# Swaps in a minibinder against a cyanobacterial signal peptidase

A tryptophan stands at the head of a short helix near the N terminus of the target, an S26 family signal peptidase from Cyanobacteriota. Tyrosine, leucine and phenylalanine side chains follow it along the helix, offering a largely hydrophobic surface to an 86-residue minibinder.

Target sequence: MGEQGEPFNKSIPKTGWSEYLQWFLGERRRFVVREMSMVPTLMPGDTVLAEMGAVVRLGDIAIASHPTKPDVLLIKRVQEIFYDGGVYLISDNVKELSARDSRHFGVIHADQILGRVTSYLASASASEYSLH

Starting binder: MSPEDRAAARELARRIRRLRERFRREHGDEDPDDARSFAALLDRLMREIRSGAMSMRPGRRTHRFVRHMLDGADPLQLSPEDLDDD

Modelled complex:
């Protein structure tokens, strides 16, 4: 039984050997983070690996289709899951003043959840950013 | 299965076993869950090689992966442009 009540932000591990192998085998899909919504958990320019078709759980980071813009993909934190599989998605970035998550568009239907982020790859450029 | 195919399958399996042992030693204590998952995946690949070695190659992806990782490949060298077709 998973924990209930207060949401918590699961850390996303850096891509290790199993994730890298699974990506080479076609069992992970690779996405580039382009927006600020998951800062500081994920920085723009980071690459994530995701398990497509995975069942998401509280605290996971999900890949989802936007509810009214079907060609737009979202990357957000799972804050709540409902009995029908619907998911309430939240940005990690507390400094983002314009909410572009479930606070604006509501619960995401289960069929709009495309995958679960399983790891991230950070570039050497990300290290240089942290030094500034 | 031809003798050449059997020999190639055995050699790839040996390299996969070496990779598994090396990474358990070097990384097993740092991230035990990753090490266990990696070993299980390598065991699955070895089973697939043995079951299909007579009429199918081991996936070229498997061979490429093993070579890359034994050569010290850096996942950060793979850019979205290289795999932008998903």
């Amino acid at each position: 039984m998973g924990e209930q009540g207060e949401p918590f932000n699961k850390s996303i591990p850096k891509t290790g050997w199993s994730e890298y192998l699974q990506w080479f085998l076609g069992e992970r899909r690779r996405f580039v983070v382009r927006e600020m919504s998951m800062v500081p958990t994920l920085m723009p320019g980071d690459t994530v690996l995701a398990e497509m078709g995975a069942v998401v759980r509280l605290g996971d980071i999900a890949i989802a289709s936007h509810p009214t813009k079907p060609d737009v993909l979202l990357i957000k934190r799972v804050q709540e899951i409902f009995y029908d599989g619907g998911v309430y998605l939240i940005s990690d970035n507390v400094k983002e003043l314009s909410a572009r998550d479930s606070r604006h568009f509501g619960v995401i239907h289960a069929d709009q959840i495309l995958g679960r982020v399983t790891s991230y790859l950070a570039s050497a450029s990300a290290s240089e950013y942290s030094l500034h | 299965m031809s003798p050449e195919d059997r020999a190639a399958a055995r050699e790839l399996a040996r390299r996969i076993r070496r990779l598994r042992e090396r990474f358990r030693r070097e990384h097993g204590d740092e991230d035990p869950d990753d090490a266990r998952s990696f070993a299980a995946l390598l065991d699955r690949l070895m089973r697939e090689i043995r079951s299909g070695a007579m009429s199918m190659r081991p996936g070229r992806r498997t061979h490429r992966f093993v070579r890359h990782m034994l050569d010290g490949a850096d996942p950060l060298q793979l850019s979205p442009e290289d795999l932008d077709d998903d």

All structures and binding outcomes here were computed, and none was measured in an experiment.

In the starting model, binder residues F23, H27, F38 and M69 gathered around target W17, while binder D34 hydrogen-bonded to the beginning of the target helix. F38, L41, L42 and L45, on the binder's second helix, lay along target S18, L21, Q22 and L25. Its third helix reached target F24, and its C-terminal loop met target Y20, W23 and F24. Each design was built on the best one so far, the incumbent, and compared with it.

## F23Y/F38A

With F23Y/F38A, predicted binding was weaker. Binder F23, in the first helix, had rested against target W17, and binder F38, in the second, had covered target W17, S18 and L21. The variant could not be placed reliably. Alanine removes a broad hydrophobic surface and tyrosine adds a hydroxyl that is costly to bury, so either swap could have been responsible.

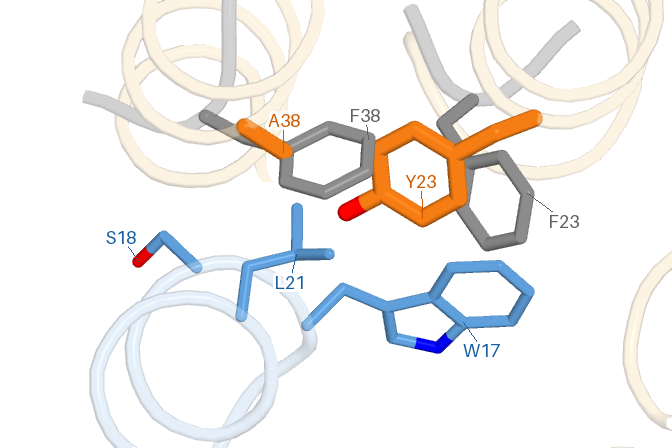
Binder swaps F23Y/F38A beside target W17, S18 and L21, with old side chains in gray, new ones in orange and target residues in blue. In every panel, a dashed line is a polar contact in that particular model; the text counts only contacts that most of the models share.

## E4L/S37D

E4L/S37D outperformed the starting design in silico and became the incumbent. Binder position 4, in the first helix, had no lasting contact with the target before or after, and position 37, in the second, only grazed target S18 with either side chain. The binder shifted on the target, but the contacts neither explain the gain nor show which swap produced it.

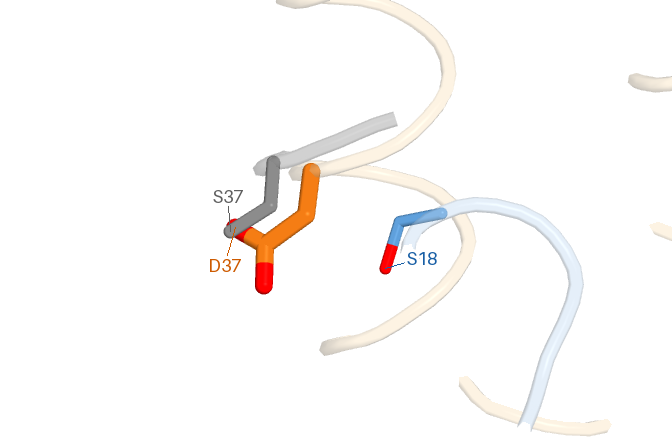
The binder's S37D swap beside target S18.

## P75V

P75V was expected to hurt badly. The proline, in the binder's C-terminal loop, had lain against target Y20, and with valine there was no dependable model of the complex. Valine is also hydrophobic, so the loss may reflect something particular to proline, whose ring restrains the backbone and fits well against aromatic faces.

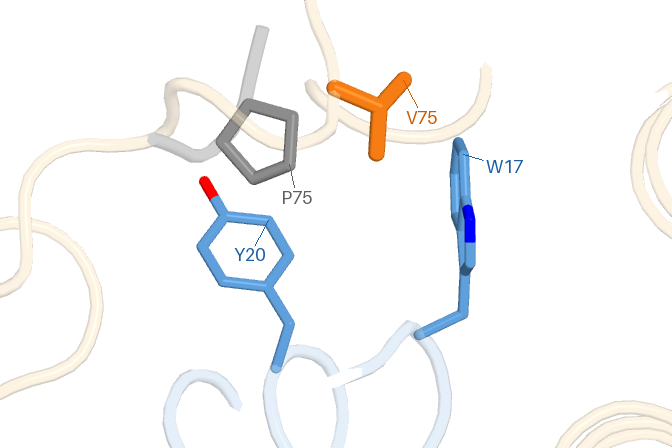
P75V laid onto the earlier design's pose, with target W17 and Y20.

## L78F

Predicted binding hardly changed with L78F, and the swap was not kept. In the binder's loop, leucine had only brushed target Y20 and W23, whereas phenylalanine made a backbone hydrogen bond to Y20. As the binder moved, its R44 and E81 formed salt bridges with target E27 and R30 respectively, but its D34 lost a hydrogen bond to target S18. The gains and the loss may have cancelled.

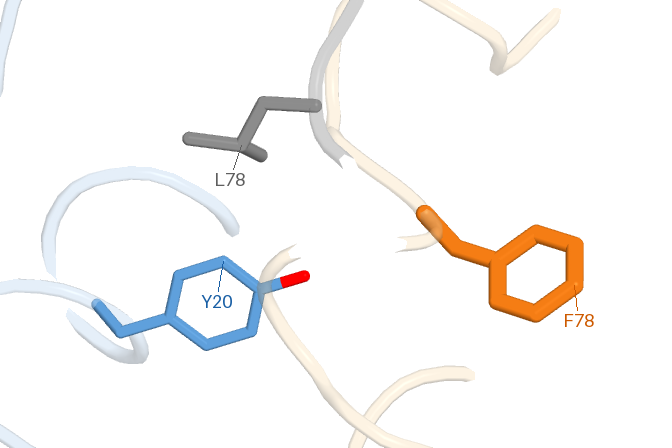
L78F beside target Y20, with the old binder laid onto the new pose.

## D34N/E81Q

D34N/E81Q underperformed by a wide margin in silico. Binder D34, in the second helix, had sat against target G16 and W17 and hydrogen-bonded to S18 and to the backbone of W17 and S18. Binder E81, in the loop, had no regular partner. The variant found no convincing position.

A carboxylate suits the exposed amide groups at the start of a helix, and neutral asparagine should cap them less well. That makes D34N the likelier cause, although it was not tried alone.

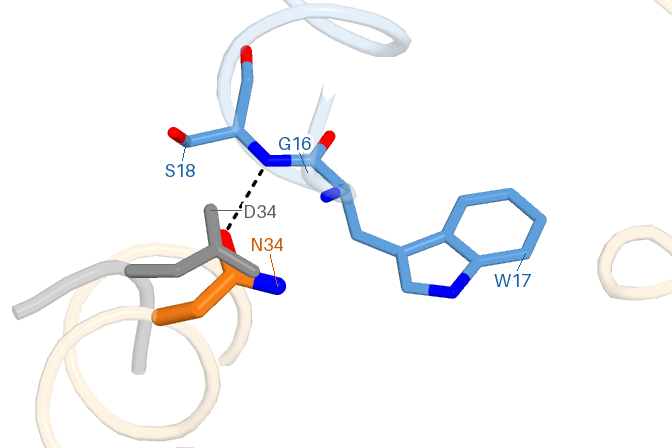
The binder's D34N swap with target G16, W17 and S18.

## E81W

E81W was predicted to be harmless but no improvement, so the incumbent stayed. Where the binder's loop glutamate had been unengaged, tryptophan reached target R30, T47 and L121, and in the shifted complex binder P80 met target Y20. An indole can lie against both arginine and aliphatic side chains, yet this extra surface brought no evident benefit.

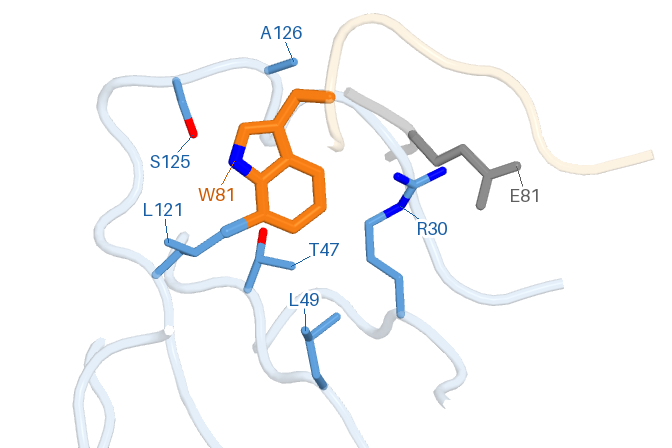
E81W with target R30, T47, L49, L121, S125 and A126, the old binder laid onto the new pose.

## M69R/D85E

Predicted binding was far weaker for M69R/D85E. Binder M69, in the third helix, had helped enclose target W17, while D85, near the binder's end, had no persistent contact. No reliable arrangement emerged for the variant. A charge pushed into the hydrophobic surroundings of the tryptophan seems more damaging than a longer acid in the tail, but the pair did not separate the two.

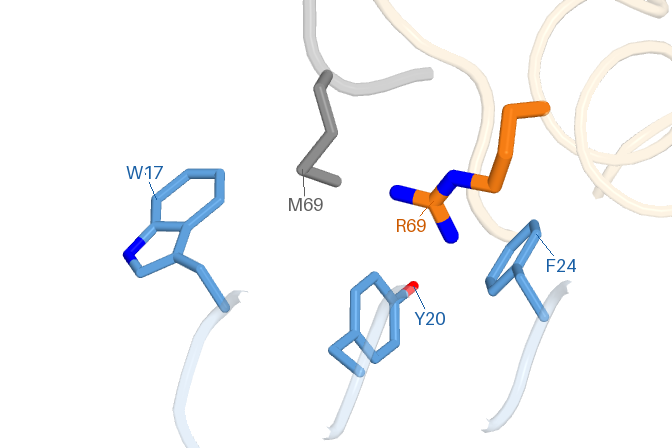
M69R laid onto the earlier design's pose, with target W17, Y20 and F24.

## D82P

D82P ran about level with the incumbent in silico and was set aside. The aspartate in the binder's loop had made no consistent contact, whereas proline settled against target W23 as the complex shifted. Proline against an indole is a familiar pairing, but here it gave no apparent advantage.

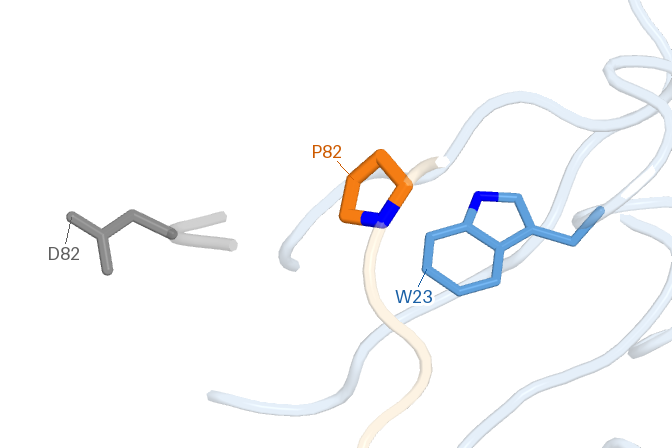
D82P beside target W23, with the old binder laid onto the new pose.

## H27I/D85R

H27I/D85R was predicted to be very harmful. Binder H27, in the first helix, had flanked target W17, and binder D85 had no settled partner. The variant's placement was too uncertain to read new contacts from. Branched isoleucine may fit the indole less well than a flat imidazole does, though the charge reversal in the tail could also have contributed.

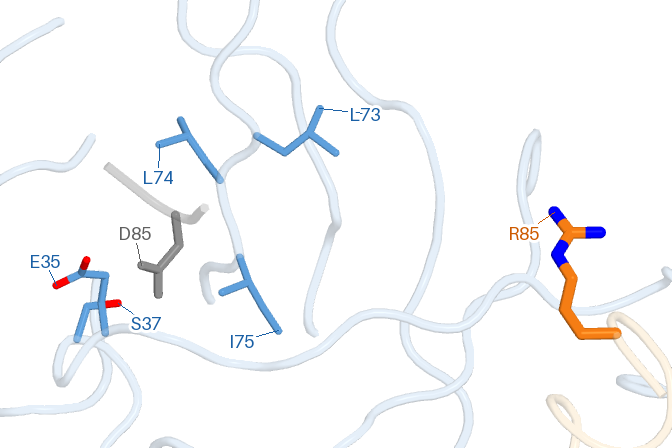
D85R laid onto the earlier design's pose, with target E35, S37, L73, L74 and I75.

## H68F

H68F was expected neither to help nor to hurt, and was not carried forward. The histidine, in the binder's third helix, had not steadily engaged the target. Phenylalanine reached target F24, and the accompanying shift brought binder L83 against target Y20. The aromatic pairing is chemically reasonable, and the contacts leave its lack of effect unexplained.

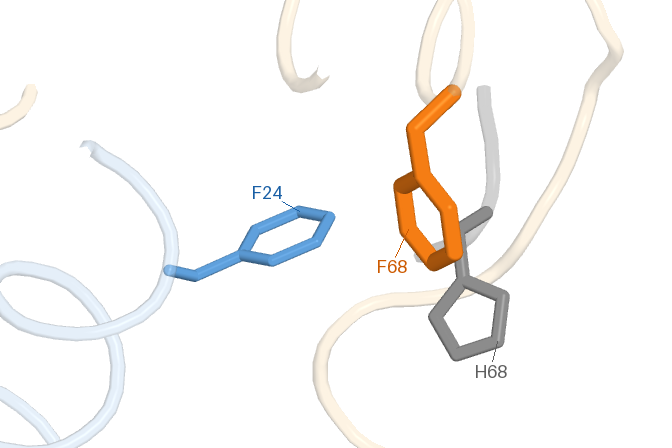
H68F beside target F24, with the old binder laid onto the new pose.

## P75Y

With P75Y, predicted binding was much weaker. The swap removed the binder's loop proline from beside target Y20 and left no trustworthy model of the complex. A small branched residue and a large aromatic one had now both failed here, which suggests that proline's shape or its hold on the loop mattered more than hydrophobic surface.

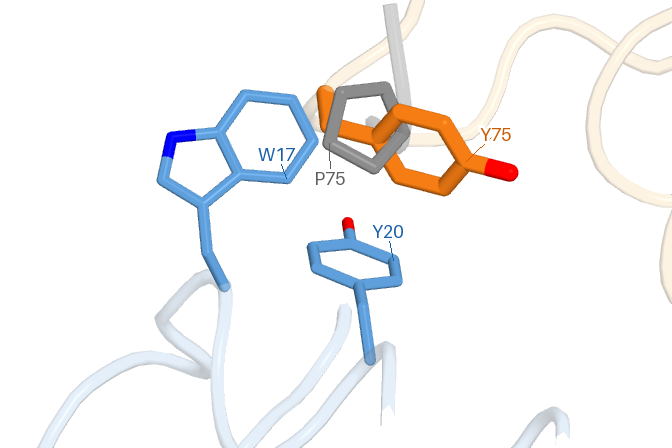
The binder's P75Y swap with target W17 and Y20.

## A39E

A39E was predicted to be helpful and joined E4L/S37D in the incumbent. Neither alanine nor glutamate at this position in the binder's second helix kept contact with the target. The complex shifted, however, so that binder R44 formed a salt bridge with target E27 while binder D34 lost its hydrogen bond to target S18. The benefit was presumably indirect. The same exchange had accompanied L78F without a gain, so the salt bridge alone is an incomplete explanation.

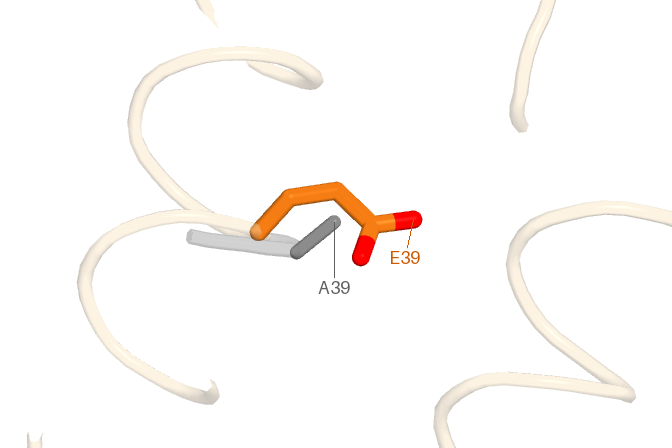
The binder's A39E swap, with no target residue close enough to be drawn.

## L76F

L76F underperformed the new incumbent in silico. Leucine, in the binder's loop, had only skimmed target K14, while phenylalanine moved onto target W17. In the rearranged complex, binder R61, F65 and P75 gained contacts with target G26, L25 and F24 respectively. Meanwhile target Y20 lost its packing against binder F65 and H68, and its hydrogen bond with H68. The larger ring may have drawn the binder into a less favorable seat.

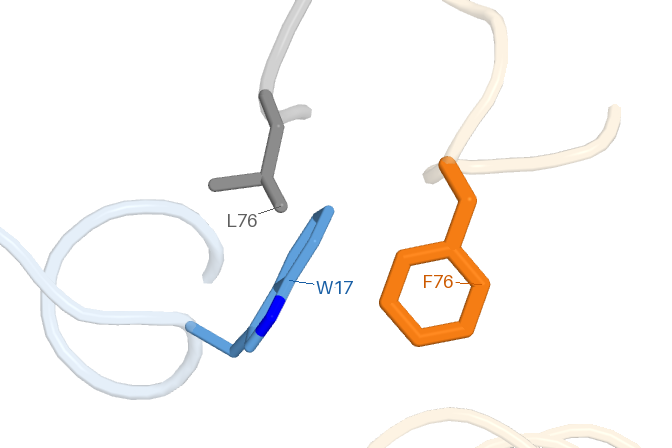
L76F beside target W17, with the old binder laid onto the new pose.

## P58R

Predicted binding was stronger with P58R, which was carried forward. Proline, in the binder's third helix, had no stable contact, whereas arginine hydrogen-bonded to the backbone of target L25. Carbonyl groups tend to be exposed at the C-terminal end of a helix, so a long, positive donor plausibly suits this spot.

The binder also resettled. Its D34 regained the hydrogen bond to target S18, and its T62 and F65 met target F24 and W23 respectively, while its H68 and L78 let go of target Y20. The gain could have come from the new bond, the removal of proline or this wider adjustment.

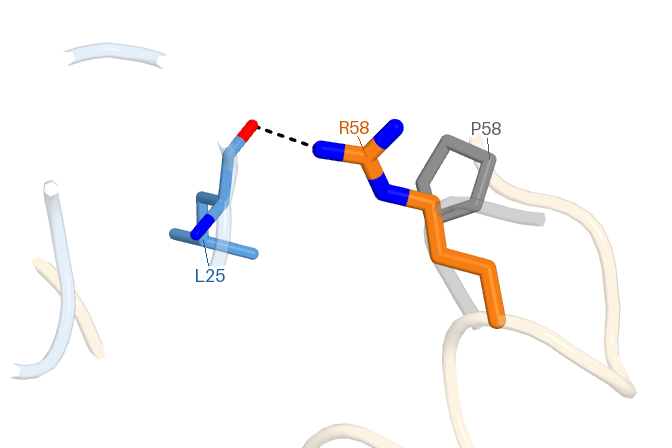
The binder's P58R swap beside target L25.

## M69L

M69L was predicted to be harmless, with no gain to displace the incumbent. Leucine in the binder's third helix touched target W17 and Y20 as methionine had, and binder E30 picked up a hydrogen bond to W17. Taken with the earlier design containing M69R, this is consistent with a position that needs a hydrophobic side chain but not methionine in particular.

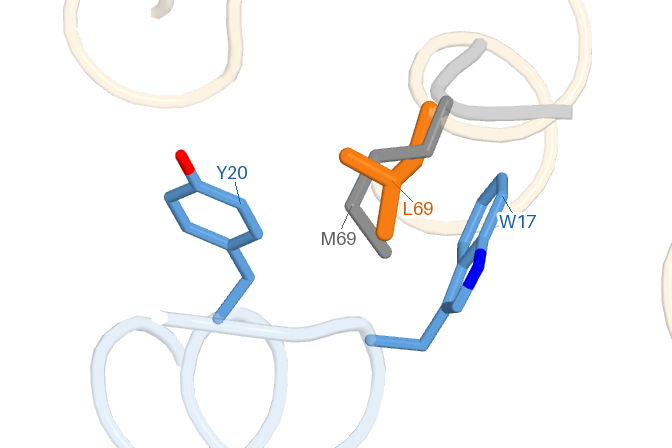
The binder's M69L swap with target W17 and Y20.

## Q77L

Q77L left predicted binding about where it was, and glutamine stayed. Neither side chain at this position in the binder's loop held a contact with the target, so the added hydrophobic surface probably had nothing to cover.

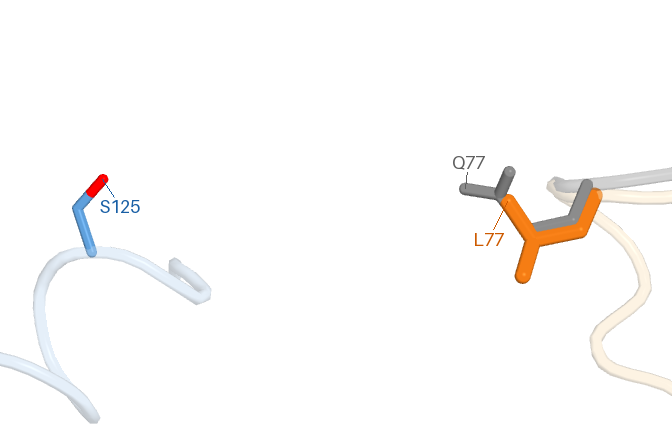
The binder's Q77L swap with target S125.

## H68G/L76F

H68G/L76F roughly matched the incumbent in silico and was not adopted. Binder position 68, in the third helix, had no sustained contact as histidine or glycine. Binder L76 by now lay among target Y20, W23, R30 and L121, and phenylalanine kept those neighbors and added target T47.

L76F alone had been predicted to hurt when the loop sat differently. Its new surroundings may have had more room for a ring, although H68G could also have played a part.

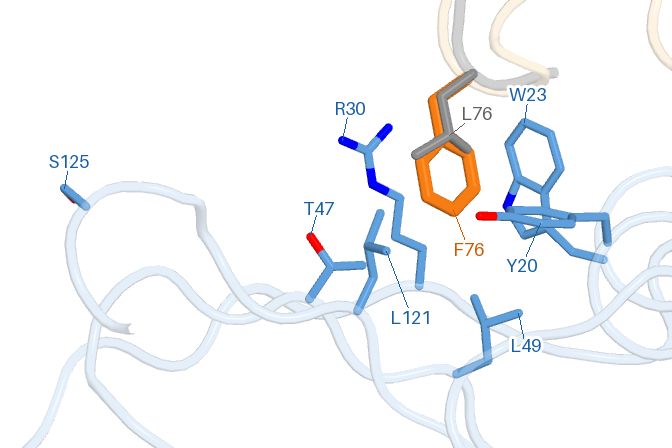
The binder's L76F swap with target Y20, W23, R30, T47, L49, L121 and S125.

## L83I

L83I made no appreciable difference to predicted binding, so leucine was retained. Both side chains, near the end of the binder's loop, rested against target F24. That contact seemed indifferent to where the aliphatic chain branched.

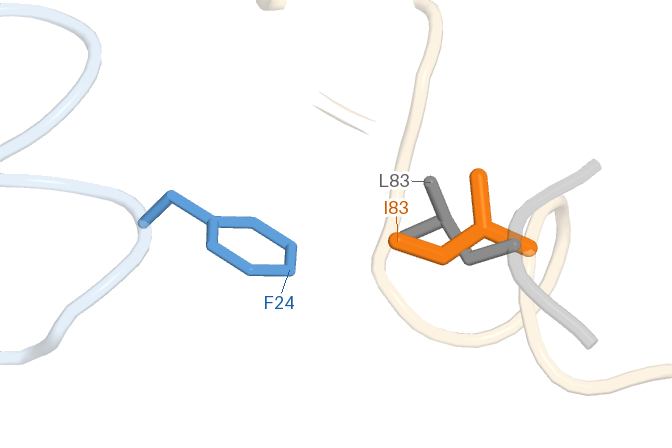
The binder's L83I swap beside target F24.

## The resulting design and what the target wants

The best design carried E4L/S37D/A39E/P58R. It far outperformed the start in silico, and its interface was predicted with confidence.

Final binder: MSPLDRAAARELARRIRRLRERFRREHGDEDPDDARDFEALLDRLMREIRSGAMSMRRGRRTHRFVRHMLDGADPLQLSPEDLDDD

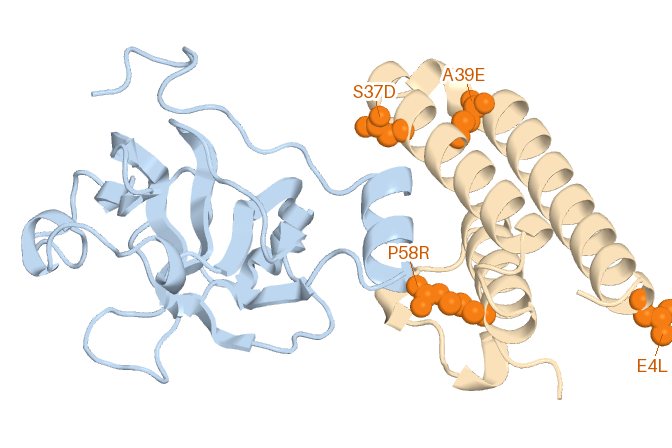
The whole final complex, with the target in pale blue, the binder in pale orange and the side chains of E4L/S37D/A39E/P58R as orange spheres.

The predictions favor a binder that covers the target helix with hydrophobic side chains and meets both ends with polar ones. Target W17 was enclosed by the rings of binder F23, H27 and F38 and the nonpolar chains of M69 and L70, with leucine also tolerated at 69. Binder F38, L41, L42 and F65 covered target L21, and binder T62, F65 and L83 met target F24. In the binder's loop, the preference is for proline at 75 against target Y20, followed by a hydrophobic residue at 76 reaching target W23, R30 and L121.

For the polar contacts, the models favor aspartate at binder position 34 to cap the start of the target helix and arginine at 58 to meet the backbone at its far end, with binder R44 pairing with target E27. They also favor keeping E4L/S37D and A39E, whose benefit had no clear explanation in direct contacts.

They argue against replacing binder P75 and, less certainly because those swaps came in pairs, against neutralizing D34 or removing rings and adding charge around target W17. Extra hydrophobic contacts at the rim, as from binder positions 68, 81 and 82, were tolerated but are not expected to strengthen binding on their own.